# Shaping a minibinder for an AraC effector-binding domain

The target was an AraC effector-binding domain-containing protein from Alphaproteobacteria.

Target sequence: MPDYDVTEAVPRPYLYVERSCGMDPSEISAAMGSAFGEVMGVMQREGIAPAGPPLSVYYDYDPARLSFRAGVFVSEEDAARPAEGVSSDRTPGGKALHFTHVGPYATLRDDYGEMMAWVERQGLTLVAPTWEVYVDDPETVPEAELRTEVWSALG

Starting minibinder: DDDDDKEEIEKQFQDLAEELAEEIYDEYKEELSKFDKDNYDDLMELFFLFRSMFAKLFFLMWKLYQKLS

Folding the sequences together gives this model.
């Protein structure tokens, strides 16, 4: 069980492509592929280097549709330049719930379940967005040691 | 010319990302088939599982980006 913490998030700039799709596994997989392909393709075209790990950002919690931003942290300079085909935003600053998930990505749902119970006991209110930062490369870090930083803005 | 090369590379990234997403989906297909998307608890589990697929895809693409840069 991770340590859930209320802390001060620092805004970080990222480039992204946003997708919305139905809750069909093949449709979701295609949406993820097209979103990441577009982000990375534009970054390569424009000579924009990543300045941090990849992230996903979730503003919409509709049970019938998955909406997500496929994102890559970039420098302040690169975030300020318009580039056709991608959008720019910053992760929220201010009061946020944070925890580090250590383990296979499939077990993230267990930590989110415990997070929801913890939040209720603390009397906290989660607000959009939630964002996940994928710290470690799954091809070089053992699955049991993979770190995912999870952030959720608080009301 | 240079613009044509950039467009071809961009398309190659897009095609590879779609191919990798399909391979990752195939890796999880059996687990995904156990979920009833009309059941709320299963829907929530499916929602979180796709975050893990998202991470795998992104790091594979990030390593390709670094090789081509």
């Amino acid at each position: 069980m991770p340590d859930y913490d209320v802390t001060e998030a620092v805004p970080r700039p990222y480039l992204y492509v946003e997708r919305s799709c139905g809750m069909d596994p093949s449709e979701i997989s295609a949406a993820m592929g097209s979103a990441f392909g577009e982000v990375m393709g534009v970054m390569q075209r424009e000579g924009i280097a990543p300045a941090g790990p990849p992230l996903s950002v979730y503003y919409d919690y509709d049970p019938a549709r998955l909406s997500f931003r496929a994102g890559v942290f970039v420098s302040e300079e690169d975030a300020a330049r318009p580039a056709e085909g991608v959008s720019s935003d910053r992760t929220p600053g201010g009061k946020a719930l944070h925890f580090t998930h250590v383990g296979p990505y499939a077990t993230l749902r267990d930590d989110y379940g415990e997070m929801m119970a913890w939040v209720e006991r603390q009397g906290l209110t989660l607000v959009a967005p939630t964002w996940e930062v994928y710290v470690d490369d799954p091809e070089t870090v053992p699955e049991a040691e993979l770190r995912t930083e999870v952030w959720s803005a608080l009301g | 010319d240079d613009d044509d090369d950039k467009e071809e590379i961009e398309k190659q990234f897009q095609d590879l990302a779609e191919e990798l997403a399909e391979e990752i989906y195939d890796e999880y297909k059996e687990e995904l088939s156990k979920f009833d998307k009309d059941n709320y608890d299963d829907l929530m589990e499916l929602f979180f599982l796709f975050r893990s697929m998202f991470a795998k895809l992104f790091f594979l693409m990030w390593k390709l980006y670094q090789k081509l840069s």

Every structure and binding outcome here was predicted by computation, and none was measured.

## The second helix and its neighbours

The first candidate carried F47R, replacing a phenylalanine in the binder's second helix that lay against target M23, Y58 and L66. It ranked higher and became the current lead. The arginine kept the M23 contact and hydrogen-bonded to the target backbone at D62 and R65, suggesting that this loop suited a long side chain with a polar tip.

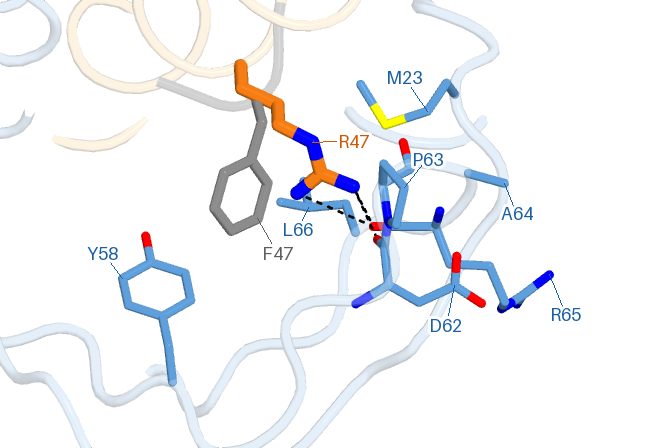
F47R near target M23, Y58 and D62 to L66, with the old side chain gray, the new one orange and target residues blue. Only one of the repeated predictions is pictured each time, with dashes for its possible hydrogen bonds; the discussion ignores those that don't recur across predictions.

Next came E18D, F50R and L60Y. Binder E18 had grazed target G33 and S34, F50 had rested on I28, M32 and L66, and L60 had met E139. The candidate ranked far worse, with no reliable placement on the target. Putting a charge into F50's greasy surroundings was a plausible cause, though it was not tested alone.

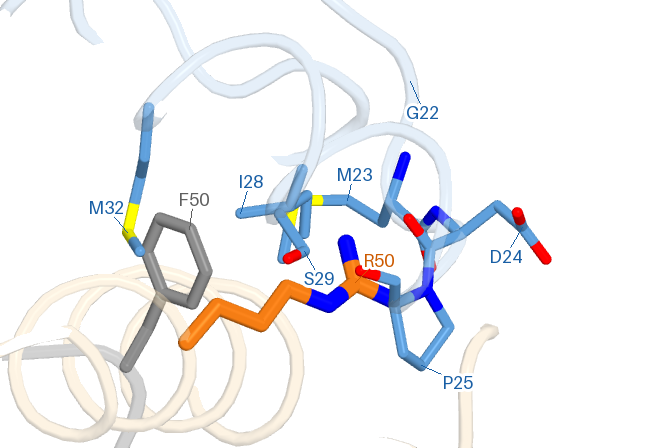
F50R laid onto the earlier pose, near target P25, I28 and M32.

Y65K replaced a tyrosine that touched target M40, M43, Q44, I48 and P50 and hydrogen-bonded to the backbone there. It underperformed in silico. Lysine still reached M40, M43 and Q44, but lost the other contacts and the backbone bonds, which had probably helped secure this end of the helix.

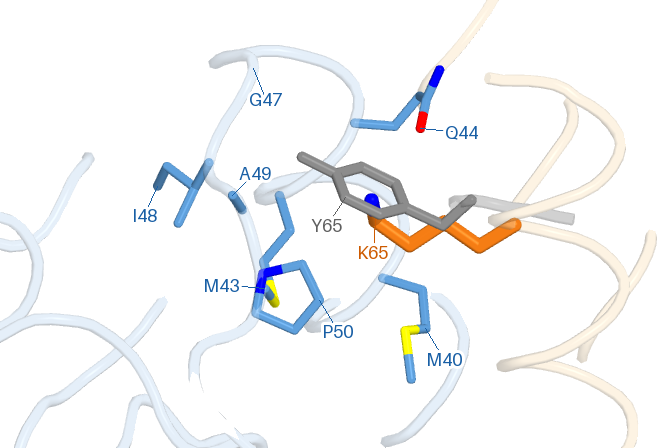
Y65K beside target M40, M43, Q44, I48 and P50.

In the binder's first helix, I9E changed a residue leaning on target Q44. The ranking hardly moved, and the mutation was not kept. Glutamate only brushed Q44, so that contact seemed to matter little.

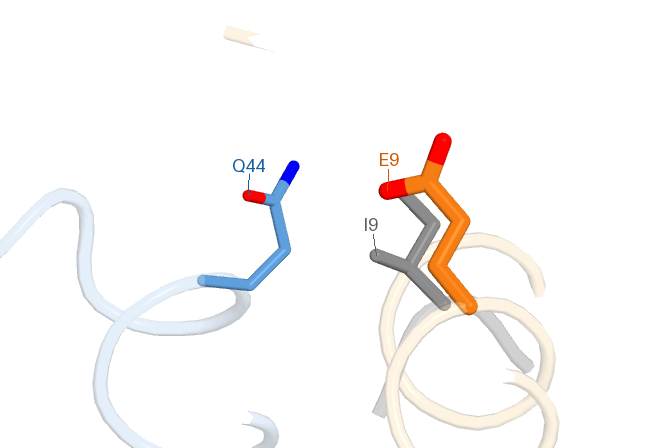
I9E beside target Q44.

E10A, L43E and F59H arrived together. Binder E10 had formed a salt bridge with target R45, L43 had touched M23, and F59 had nestled among P54, Y134 and D136 to P138. The combination was predicted to be severely damaging, and no dependable bound structure emerged. Losing a charge pair and two hydrophobic side chains at once may have been too much.

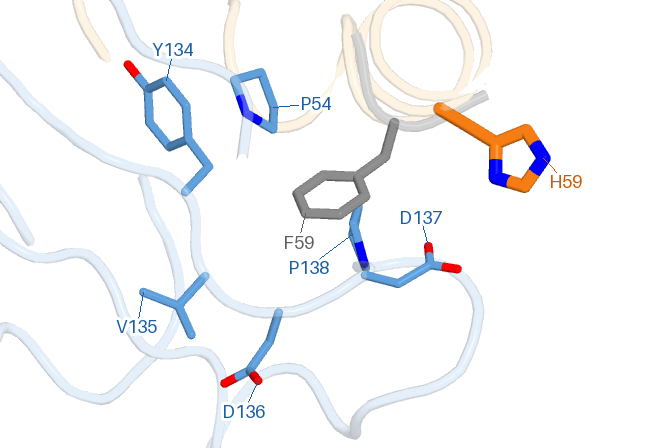
F59H laid onto the earlier pose, near target P54 and Y134 to P138.

## The central hydrophobic patch

S52T added a methyl group to a binder serine lying against target Y105. It was predicted to be tolerated, with no real gain, and the current lead stayed. Threonine touched the same tyrosine, apparently doing much the same job.

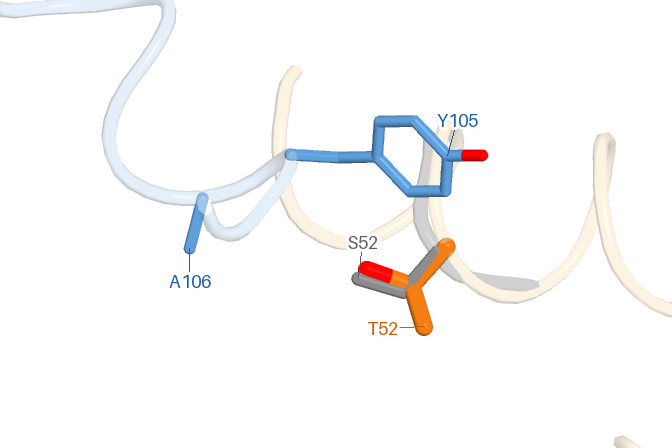
S52T beside target Y105 and A106.

Another candidate combined S52M, L57Q and F58G. Binder S52 had touched target Y105, L57 had met M32, and F58 had sat against F36, P54 and A70. It outperformed the current lead in silico by a wide margin, and all three mutations were carried forward.

M52 stayed on target Y105, Q57 reached both M32 and F36, and G58 made only faint contact. Nearby, binder F50 gained target Y58 and binder F54 gained target L55. Removing a bulky ring may have let the helix settle better, but no single mutation could be credited.

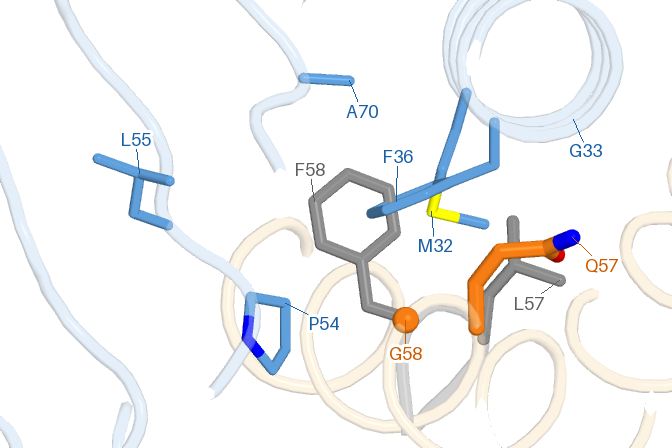
F58G and L57Q near target M32, F36, P54 and A70.

F54L, Y65F and L68P followed. Binder F54 had been surrounded by target M32, F36, L55, S56, F68, A70 and Y134. Y65 had hydrogen-bonded to the backbone of target I48, and L68's backbone to target Q44. The candidate was predicted to bind more weakly. L54 retained only target F36 and F68, F65 lacked the hydroxyl for its bond, and P68 made no lasting contact. Any of these losses could have contributed.

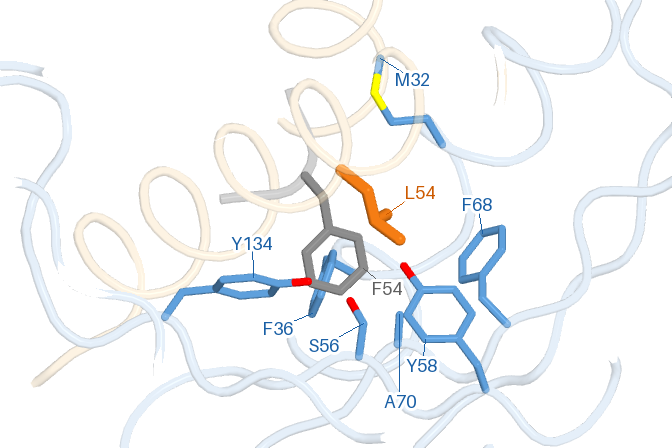
F54L among target M32, F36, F68, A70 and Y134.

F59M on its own replaced the binder ring set against target P54, Y134 and D136 to P138. It ranked far lower. Methionine held on to P54, Y134 and P138 but lost D136 and D137, suggesting that a flexible chain could not cover this loop as a broad, flat ring did.

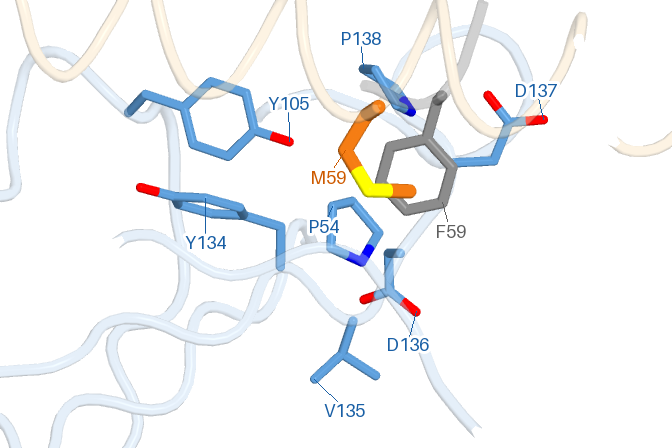
F59M beside target P54 and Y134 to P138.

## Along the target helix from S29 to R45

A21S altered a first-helix alanine whose backbone hydrogen-bonded to target S29. Predicted binding was much weaker. Serine bonded to the S29 backbone and touched G33, while contacts with target S26, G37 and L55 disappeared elsewhere. The hydroxyl may have nudged the helices out of position, though the contacts did not clearly explain so large a drop.

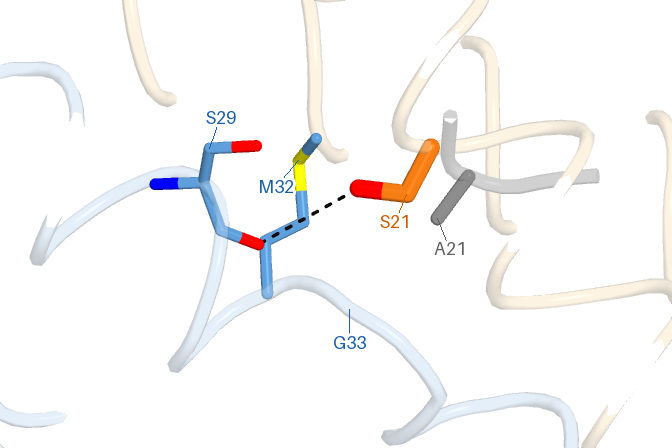
A21S near target S29, M32 and G33.

E22A, L32I and Q57N changed binder residues that had, respectively, skimmed target S29, rested on P25, and spanned M32 and F36. This candidate underperformed badly in silico. A22 had no stable contact, I32 scarcely reached P25, and the shorter N57 lost F36. Reduced reach at several sites was a likely explanation.

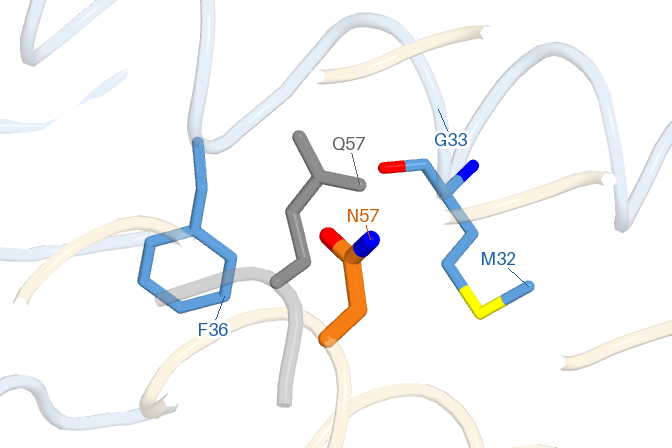
Q57N near target M32, G33 and F36.

Then came F13I, Q14K and S69Q. Binder F13 had covered target M40, G41 and Q44, Q14 had touched G37, and S69 had just grazed Q44. Predicted to bind more tightly, the candidate became the current lead. I13 kept the ring's partners, K14 formed a salt bridge with target E38, and Q69 hydrogen-bonded to Q44. The added polar contacts may have helped, although the mutations were not separated.

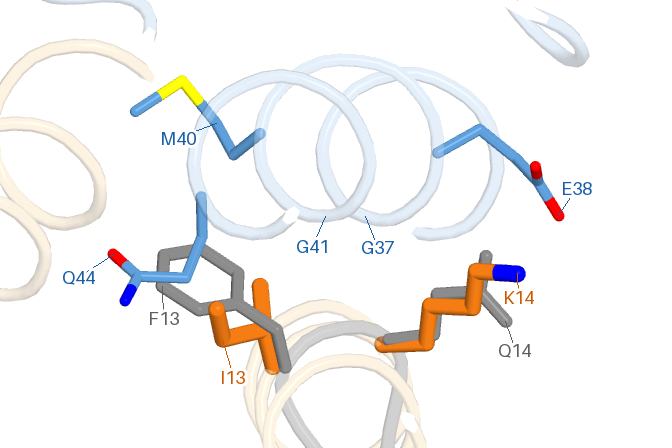
F13I and Q14K beside target G37, E38, M40, G41 and Q44.

E10S, L46I and M52T were tried as a set. Binder E10 had paired with target R45, L46 had touched M23, P25 and I28, and M52 had met Y105. The ranking was about level, so none was kept. S10 traded the salt bridge for a hydrogen bond to the backbone of target G41, I46 retained only M23, and T52 stayed on Y105. New contacts from binder K37 and Y40 perhaps offset the losses.

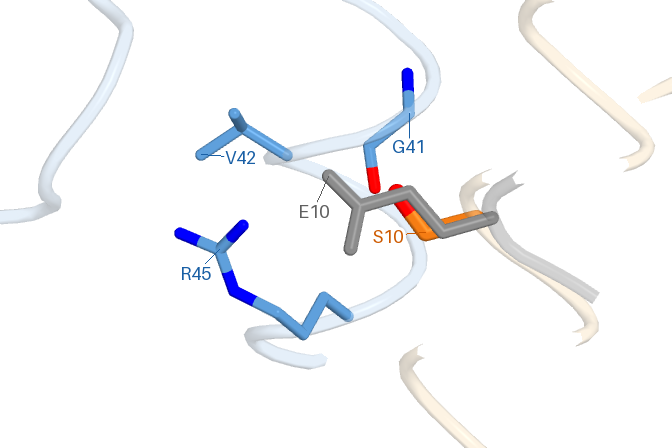
E10S near target G41, V42 and R45.

## Around target E132

The next candidate carried R51E, G58D and L68I. Binder R51 had made a salt bridge with target E132 amid Y58, Y105, L108 and Y134. G58 had lain near target F36 and P54, and L68 against Q44. The result ranked far worse and could not be positioned with confidence. Reversing the charge beside E132 probably caused repulsion, and an aspartate near the hydrophobic patch may have added to the cost.

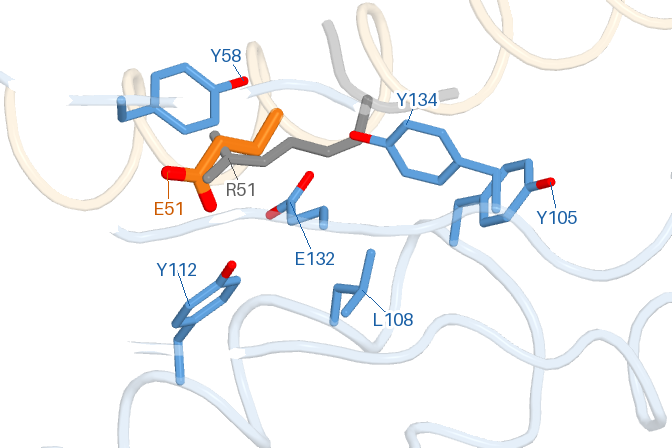
R51E laid onto the earlier pose, among target Y58, Y105, E132 and Y134.

## The edge at target M23 and P25

I9N, Y25Q and F35G came together. Binder I9 had lightly touched target Q44, Y25 had lain on P25 and S29, and F35, in the connecting loop, had also met P25. The candidate ranked lower. N9 made fuller contact with Q44, but neither Q25 nor G35 held target P25, and binder L46 lost it too. Uncovering that proline was a likely cost.

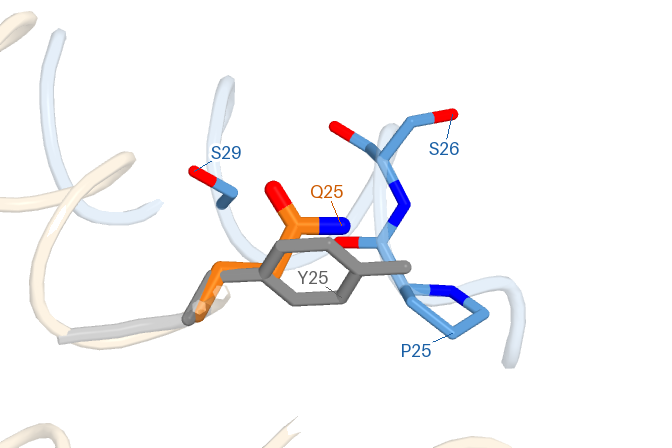
Y25Q beside target P25, S26 and S29.

L43M swapped one hydrophobic side chain for another against target M23. Predicted binding was essentially unchanged, and leucine stayed. Methionine made the same contact, so either seemed adequate.

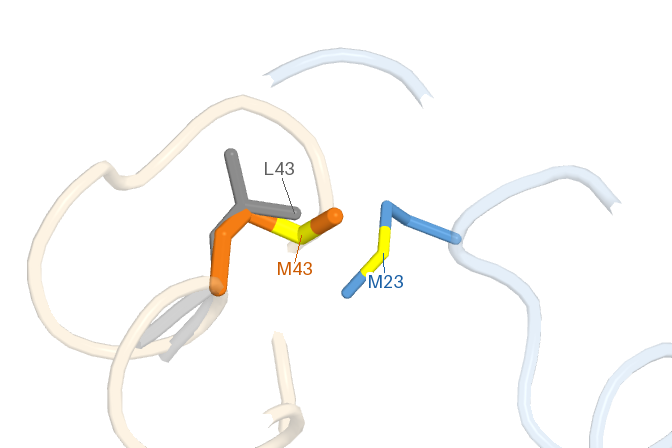
L43M beside target M23.

Y25L changed only the binder tyrosine lying on target P25 and S29. It was predicted to be advantageous and joined the current lead. Leucine kept both partners. A compact nonpolar side chain may have fitted the proline better, but no new contact accounted for the gain.

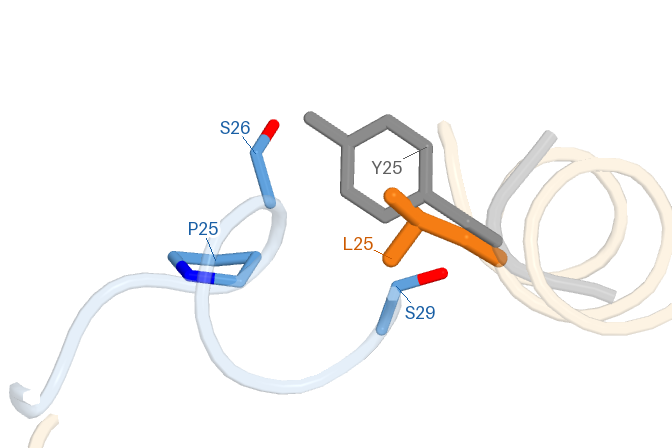
Y25L beside target P25, S26 and S29.

## The second helix's nonpolar face

F50A, F59M and M61T altered the binder's second helix. F50 had touched target I28, M32, Y58, L66 and F68, F59 had covered P54, Y134 and D136 to P138, and M61 had met F36 and M40. The candidate ranked worse. A50 reached only I28, M59 missed P54 and D137, and T61 kept its partners. Losing the rings probably hurt, though the contacts did not explain why the drop was milder than for F59M alone in an earlier lead.

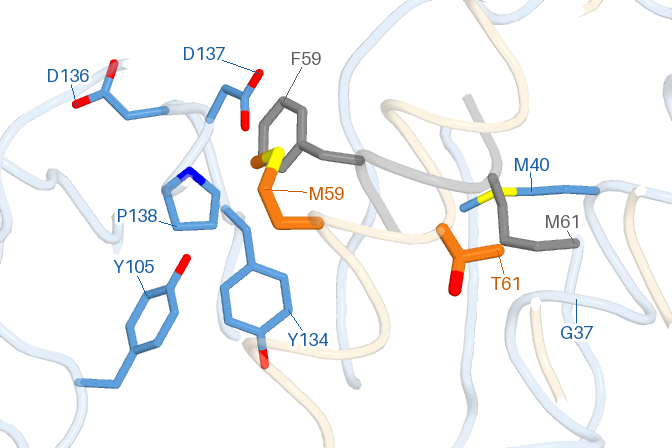
F59M and M61T near target M40, Y134 and D136 to P138.

## The whole interface

The best design ranked far higher than the start and had a confidently predicted interface. It carried F13I, Q14K, Y25L, F47R, S52M, L57Q, F58G and S69Q.

Final sequence: DDDDDKEEIEKQIKDLAEELAEEILDEYKEELSKFDKDNYDDLMELRFLFRMMFAKQGFLMWKLYQKLQ

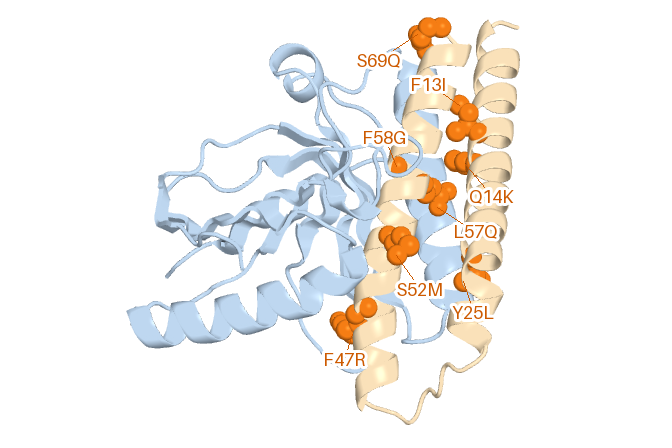
The final complex, with the target pale blue, the binder pale orange and side chains that differ from the start as orange spheres.

The predictions favored a second helix with aromatic rings at binder positions 50, 54 and 59, covering the target's hydrophobic patch and the loop around P138. Only position 59 was tested alone. Glycine at 58 and glutamine at 57 belonged to a strongly favored combination, while position 52 accepted several side chains.

Around that core, the models favored well-placed polar groups: binder R47 and Y65 bonding to target backbone, and R51 paired with target E132. Binder K14 near target E38 and Q69 near Q44 were favored jointly with I13. Alanine was preferred at binder position 21, as was nonpolar cover for target P25 from binder L25 and probably L32 and F35. Binder positions 9 and 43 looked forgiving.

The predictions argued against serine at 21, lysine at 65 and methionine at 59. Less directly, through combined mutations, they also disfavored shrinking the other core rings, placing charges at 50 or 58, and reversing the charge at 51.